# A nanobody against the helical face of a Dankookia rubra aldehyde dehydrogenase family protein

A lone tryptophan marks one edge of this site, in a loop just beyond a helix rich in alanine and aspartate. The target is an aldehyde dehydrogenase family protein from Dankookia rubra, possibly a single domain of it, and the binder is a nanobody. Every structure and outcome described here was predicted computationally, and none was tested experimentally.

Target sequence: MTSTDTELLELCAAWRQAVDRFIPIADRLAGMLDRDWSAADRVLNKEVEGEVFGLERRIFDTEAATLAGLKAKAGVLDYMDTAMGVSPNSEYAASLVTDIVALGAAW

Starting nanobody: QVQLVESGGGLVQPGGSLRLSCAASRSISRNIYLGWYRQAPGKERESVASHGRYGRLEYADSVKGRFTISRDNAKNTVYLQMNSLKPEDTAVYYCTTFNYRTMERSWGQGTQVTVSS

Folding the sequences together gives this model.
Amino acid sequence: MTSTDTELLELCAAWRQAVDRFIPIADRLAGMLDRDWSAADRVLNKEVEGEVFGLERRIFDTEAATLAGLKAKAGVLDYMDTAMGVSPNSEYAASLVTDIVALGAAW
Amino acid sequence: QVQLVESGGGLVQPGGSLRLSCAASRSISRNIYLGWYRQAPGKERESVASHGRYGRLEYADSVKGRFTISRDNAKNTVYLQMNSLKPEDTAVYYCTTFNYRTMERSWGQGTQVTVSS
């Protein structure tokens, strides 16, 4: 059995870096009415948001093969809630549960 | 999609107090942005108070020390305690959420607060 999660761990790290770059922008915009957002804010926000959503899809389409990979995927879901106030997407949560069941069977 | 319903508005004399409530239609993350805005006649809607990520609280300068935002996550409810009310606090008060991931805002229907002698 080959157990490597190198790509998954890289995706999770890239996601965290993108989210951390995005959050200060989102904090500022949360306190403003949408009509007061600058054009630059709208463009930058869309670009960063697109990157974050793309990474999330790739993360949760990737099977975790190790405990480190499971922890990384779980960490993404946890940070979505704690950093962005986003309830776990049921599809993403199911991806993690599937991985846990599969990996636990191999233990 | 969260529906928000405000209550607790009314007519009050200057110096009086009111407590506004905003109930969410379903469970919401304890870290979601929740806030109060207000819109006075002839003015633009403005931020009043917010309860953001990690419990961060922010207040408009005009209400600092008089208004307190709080939330009860078990009841999916946010409150605005308004003390030492002034005529310039007269407005429709709106509850709002902000989704940090999608940058989408949801609004309640508003509750009228009138401060008059």

That tryptophan is target W37, and the helix carries A26, D27, L29 and A30. Nanobody residues are numbered sequentially, without an antibody numbering scheme. Each round was compared with the reference, the best design up to that point.

## The central helix and its neighbours

The first round made the replacement Y100R in CDR3, where the tyrosine lay against target A26, D27, A30 and M84. The predicted effect was neutral, and the reference stayed. Arginine kept A26 and M84, gave up A30 and formed a salt bridge with D27, so the new charge pairing may have roughly offset the loss of the ring.

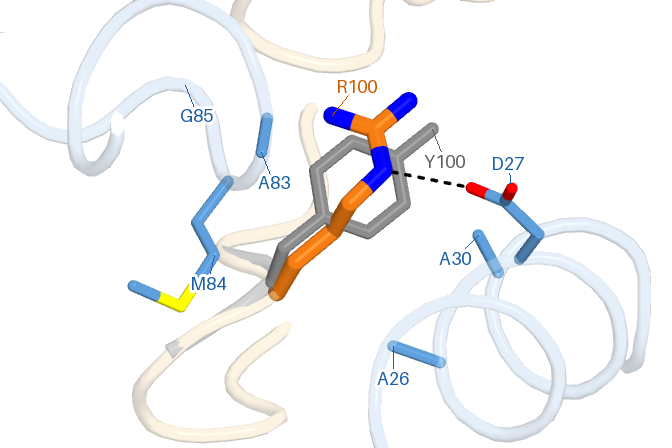
Y100R among target A26, D27, A30 and M84, with the old side chain in gray, the new one in orange and target residues in blue. These views use one predicted model apiece and draw its polar contacts as dashes; only those that persist from model to model count as bonds in the text.

In CDR1, I32A shortened an isoleucine that only grazed target G85. This brought a predicted gain and became the reference. Alanine scarcely reached G85 either, while binder F98 picked up target A26. The local contacts explain little, though a smaller side chain may have let the loops settle more comfortably.

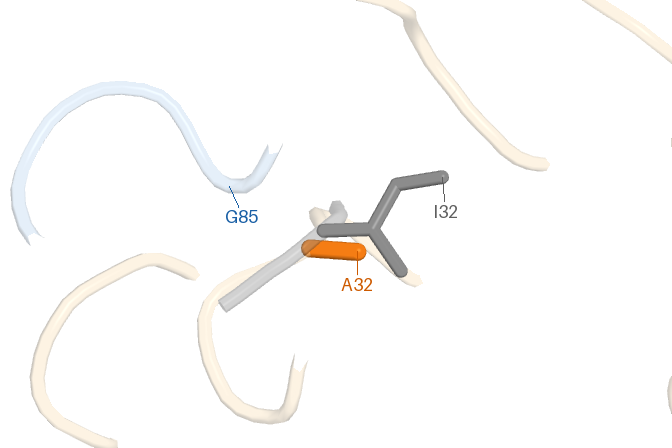
I32A beside target G85.

R53W, in CDR2, replaced an arginine that formed a salt bridge with target D27 and a hydrogen bond to the backbone of A83. The result was a predicted loss. Tryptophan kept the backbone bond and reached target I23 and P24, but the salt bridge disappeared, as did the contact of binder F98 with target L29. The new nonpolar packing apparently could not substitute for the charge pair.

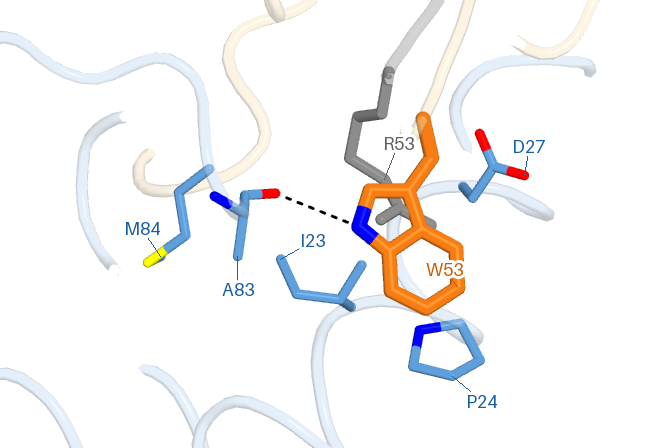
R53W near target I23, P24, D27 and A83.

The next round combined M103Y and E104K in CDR3. In the reference, the methionine rested on target N45 and the glutamate had no stable contact. The predicted effect was positive, and both replacements were carried forward. Y103 hydrogen-bonded to the backbone of target F22 and packed against A26, L29, L44 and V48, while K104 just brushed N45. A ring filling a nonpolar recess and anchored by its hydroxyl is a plausible explanation, but the lysine's share was not separated out.

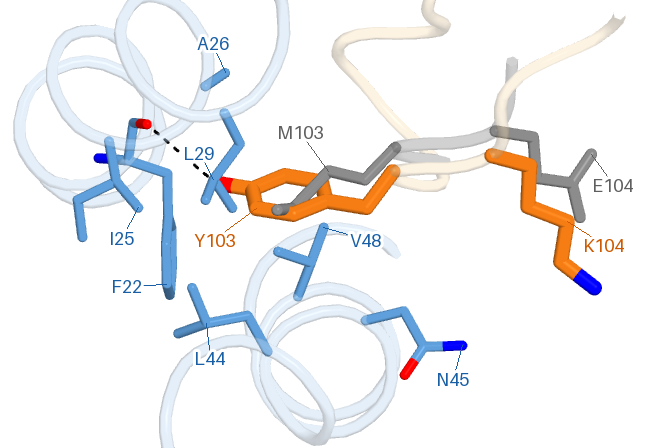
M103Y and E104K with target F22, A26, L29, L44, N45 and V48.

## CDR3 and the edges of the site

Y54R and R105W were tried together. Binder Y54 lay on target T82, while R105 hydrogen-bonded to the backbone of target L29, A30 and M32 and paired with D34. A large predicted loss followed. R54 found no lasting partner, and W105 merely packed on A30. In the framework, Y37 lost its bond to target G31 and R45 its contact with target L33. Arginine suits the exposed carbonyls at a helix end, so its removal is a likely cause, although either replacement could have contributed.

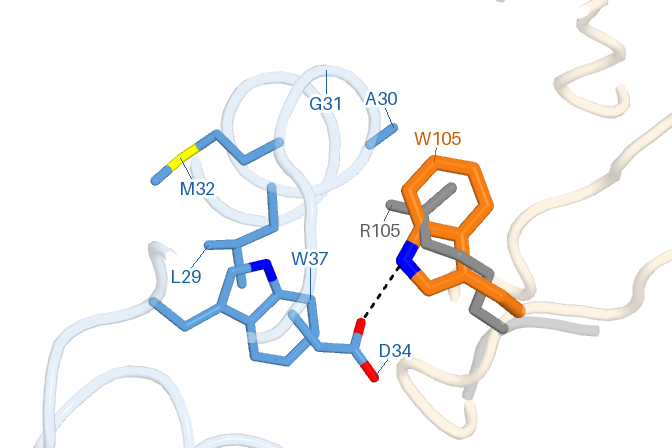
R105W beside target L29, A30, M32 and D34.

Y100F and Y103G altered two CDR3 tyrosines. Y100 now hydrogen-bonded to target D27 as well as packing on A26, D27, A30 and M84, and Y103 occupied the recess by target F22, L29, L44 and V48. The predicted effect was strongly negative. F100 lost the hydrogen bond and A30, and G103 only skimmed target W37 and N45. Binder T102 gained contacts with target N45 and E49, and R105 with A30, but R105 lost its salt bridge to D34. Emptying the recess probably hurt, though the missing hydroxyl at 100 may have mattered too.

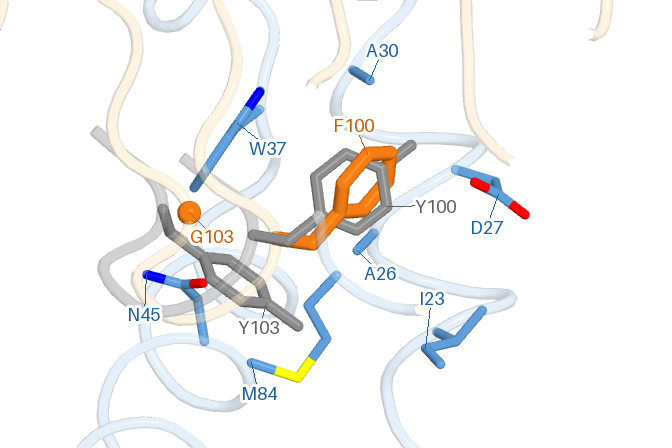
Y100F and Y103G near target A26, D27, A30, W37, N45 and M84.

Another round paired S29L in CDR1 with Y100M. The serine hydrogen-bonded to target D81 and lay against G85, and the tyrosine bridged the central helix and M84. The pair produced a large predicted loss. L29 had no persistent target contact, while M100 kept A26, D27 and M84 but lost A30 and the hydrogen bond. Binder N31 gained a bond to the backbone of target T82. Both positions had given up a hydroxyl next to an aspartate, and this round could not apportion the cost.

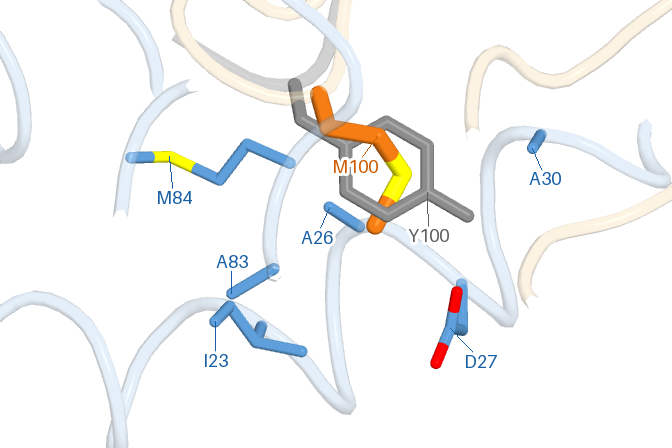
Y100M with target A26, D27, A30 and M84.

S29L was then made alone, again removing the serine that touched target D81 and G85. The predicted loss was again large. This time leucine packed on target G85, V86 and S87, and binder N31 again bonded to target T82, but the serine's bond to D81 was gone. The position seems to need a polar partner for that aspartate. Since S29L was this costly by itself, the preceding round said little about Y100M.

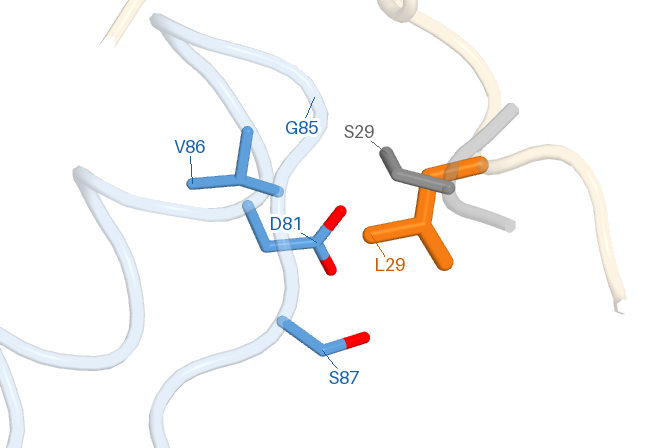
S29L beside target D81, G85, V86 and S87.

F98L and Y103M exchanged two CDR3 rings for aliphatic side chains. F98 covered target A26, L29, A30 and W37, and Y103 held the neighbouring recess and its bond to F22. The predicted effect was negative. L98 retained only A30, while M103 touched target F22, A26, L29, W37 and N45 without the hydrogen bond. Binder Y37, R45 and Y100 also lost their contacts with target G31, L33 and A26, respectively. The rings may together brace the nanobody on the helix, but their separate roles were not resolved.

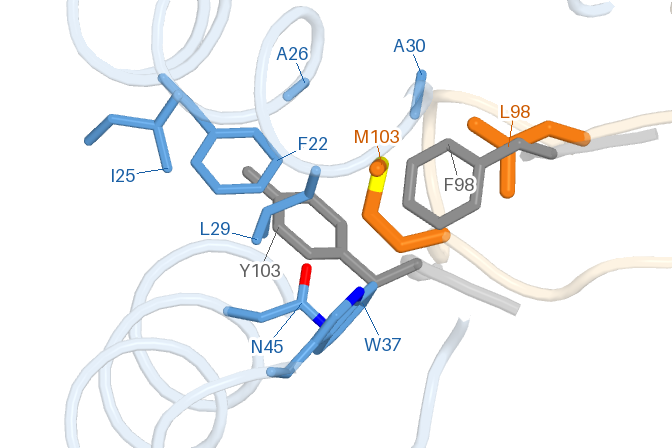
F98L and Y103M against target F22, A26, L29, A30, W37 and N45.

R101Y replaced a CDR3 arginine that ran along target F53, M84 and V86 and formed a salt bridge with E56. This gave a large predicted loss. Tyrosine kept those neighbours and hydrogen-bonded to E56, and binder N31 gained a bond to target T82, but R105 lost its pairing with target D34. A neutral hydrogen bond was apparently a poor substitute here for a flexible chain ending in a positive charge.

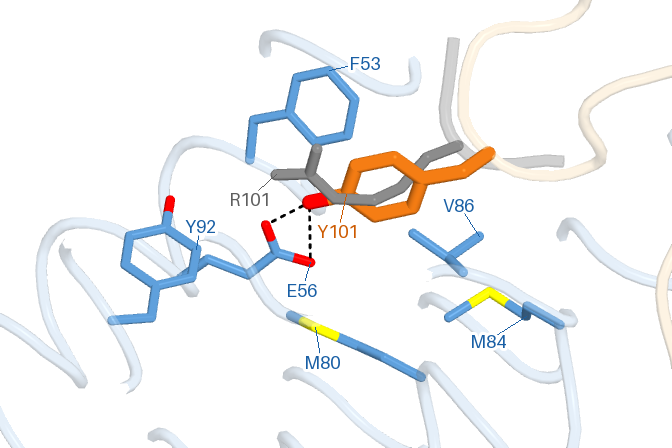
R101Y among target F53, E56, M84 and V86.

## CDR2 and the surface around target G85

G52W placed a large ring in CDR2, where glycine had made no steady contact. The predicted effect was positive, and the design became the reference. W52 lay across target D27, A30 and G31. Binder A32, R53 and Y103 gained packing on target G85, A83 and N45, respectively, while Y33 and R53 lost their bonds to the backbone of target A30 and A83. Alanine and glycine leave a flat patch on a helix, and covering it probably outweighed the lost bonds.

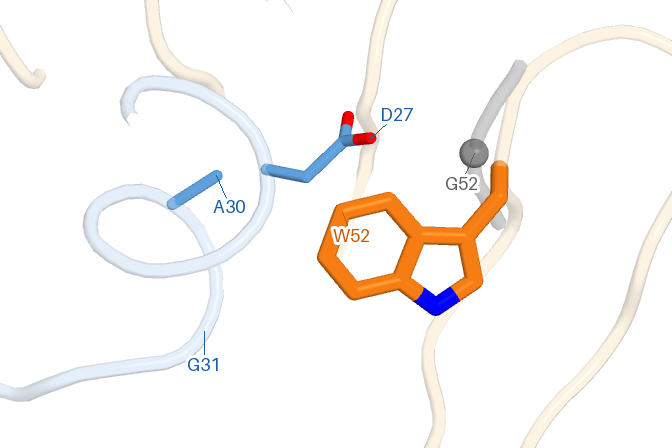
G52W over target D27, A30 and G31.

N31L changed a CDR1 asparagine that rested on target T82. It led to a predicted loss. Leucine only grazed G85, and binder S29 and A32 lost their target contacts, including the bond to D81. Binder R26, R30 and Y33 made new contacts with target G85, D81 and G31, respectively, which suggests that the loop had shifted into a less favorable arrangement.

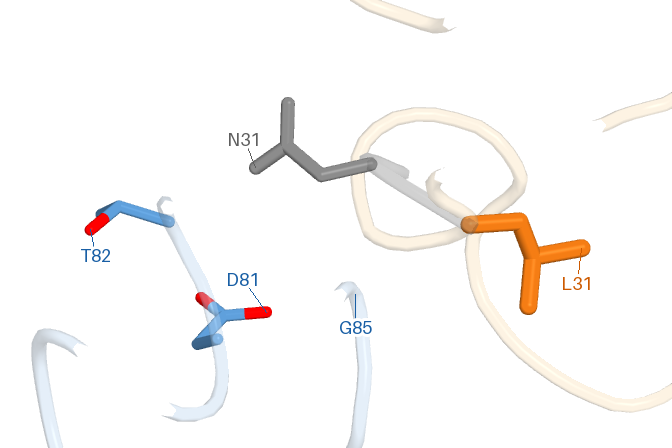
N31L near target D81, T82 and G85.

R53Y returned to the arginine that paired with target D27 and now packed on A83. The predicted effect was negative. Tyrosine made only glancing contact with target I23, D27, T82 and A83, although binder N31 gained a bond to the backbone of target D81. Both aromatic replacements at 53 had thus removed the salt bridge and fared worse, pointing to a preference for positive charge.

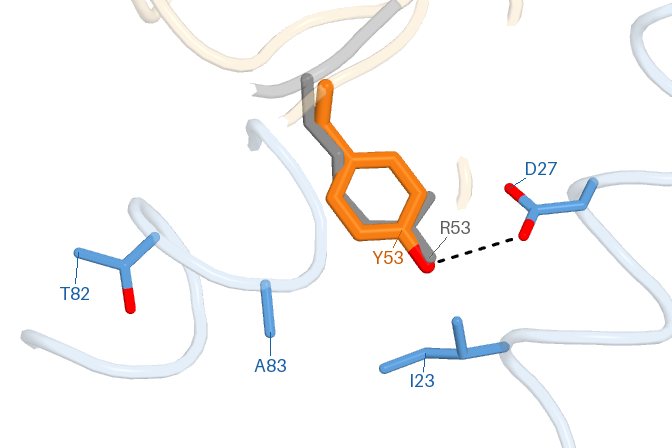
R53Y with target I23, D27, T82 and A83.

A32I restored the original isoleucine where alanine now sat against target G85. The predicted loss was large. Isoleucine touched both M84 and G85, but binder S29 lost target D81 and G85, and N31 lost T82. Binder R30 engaged target D81, G85 and S87 instead. In this background the extra bulk seems to have displaced CDR1, consistent with the earlier gain from shortening it.

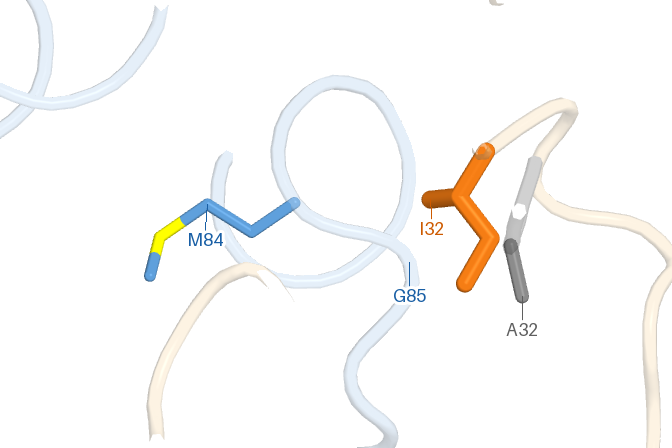
A32I beside target M84 and G85.

S29N put an amide in place of the serine that bonded to target D81 and touched G85. There was no clear predicted change, so the reference was retained. Asparagine bonded to the side chain and backbone of D81 and to S87, and packed on G85 and V86. Binder R30 also paired with D81, while A32 lost its contact with target G85 and Y54 its bond to T82. Unlike leucine, asparagine preserved hydrogen bonding to the aspartate, which probably explains why it was tolerated.

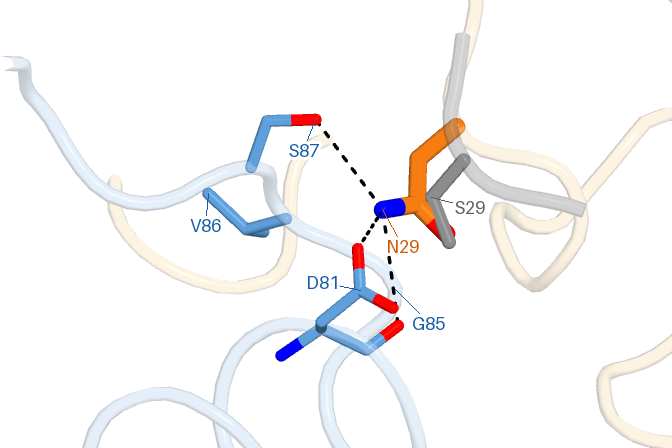
S29N among target D81, G85, V86 and S87.

Y54G removed a CDR2 tyrosine that packed on target T82 and bonded to its backbone. The predicted effect was about nil, and the reference stood. Glycine made no stable contact, so the ring appeared dispensable. This cast more suspicion on R105W in the earlier pair, although that round had used arginine at 54 and a different reference.

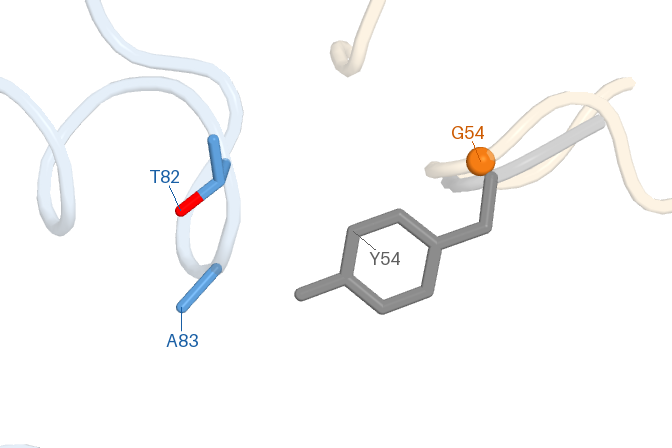
Y54G near target T82 and A83.

## CDR1 and the end of the central helix

A32Y was combined with R105V. The alanine touched target G85, and the arginine bonded to the backbone of target L29, A30 and M32, packed on A30 and paired with D34. Together they caused a large predicted loss. Y32 still touched G85, but binder S29 lost target D81 and G85, and R53 lost A83. V105 lay against target D34 and W37 with none of the arginine's polar bonds. Crowding in CDR1 and an uncapped helix end were both plausible causes.

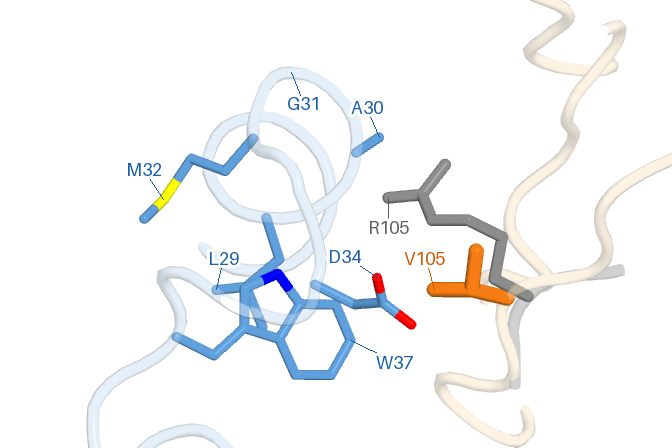
R105V beside target L29, A30, M32, D34 and W37.

## The whole interface

The best design overall carried I32A, G52W, M103Y and E104K. It showed a large predicted gain over the start, and its interface was modelled with confidence.

Final nanobody: QVQLVESGGGLVQPGGSLRLSCAASRSISRNAYLGWYRQAPGKERESVASHWRYGRLEYADSVKGRFTISRDNAKNTVYLQMNSLKPEDTAVYYCTTFNYRTYKRSWGQGTQVTVSS

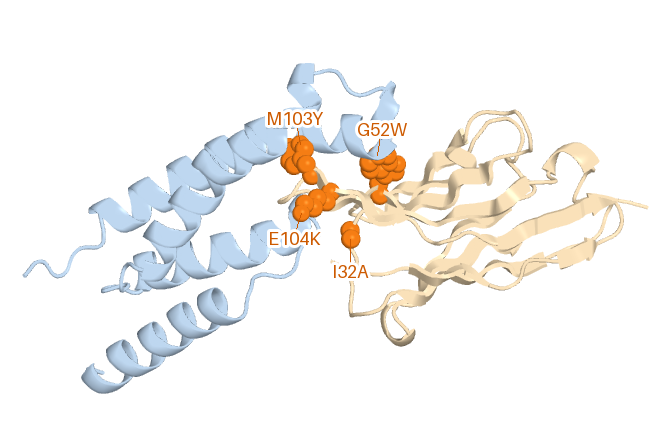
The final complex, with the target in pale blue, the nanobody in pale orange and the side chains that differ from the start as orange spheres.

The predictions favor aromatic cover for the target's central helix. Binder W52 lies over target A30 and G31, F98 reaches target L29 and W37, and Y103 fills the recess by target F22, L44 and V48. Only W52 was tested alone, so the case for the other two rings is less direct.

Around that core, they favor partners for the target's acids: binder R53 for D27, R101 for E56 and, on evidence from paired replacements, R105 for D34 and the helix end. Binder position 29 suits serine or asparagine facing target D81, and position 32 suits a small side chain such as alanine. Position 100 accepted tyrosine or arginine, and 54 could do without its ring. The changes to avoid are aromatics in place of these arginines, leucine at 29 or 31, and bulk at 32, even when the new side chain appears to touch more of the target.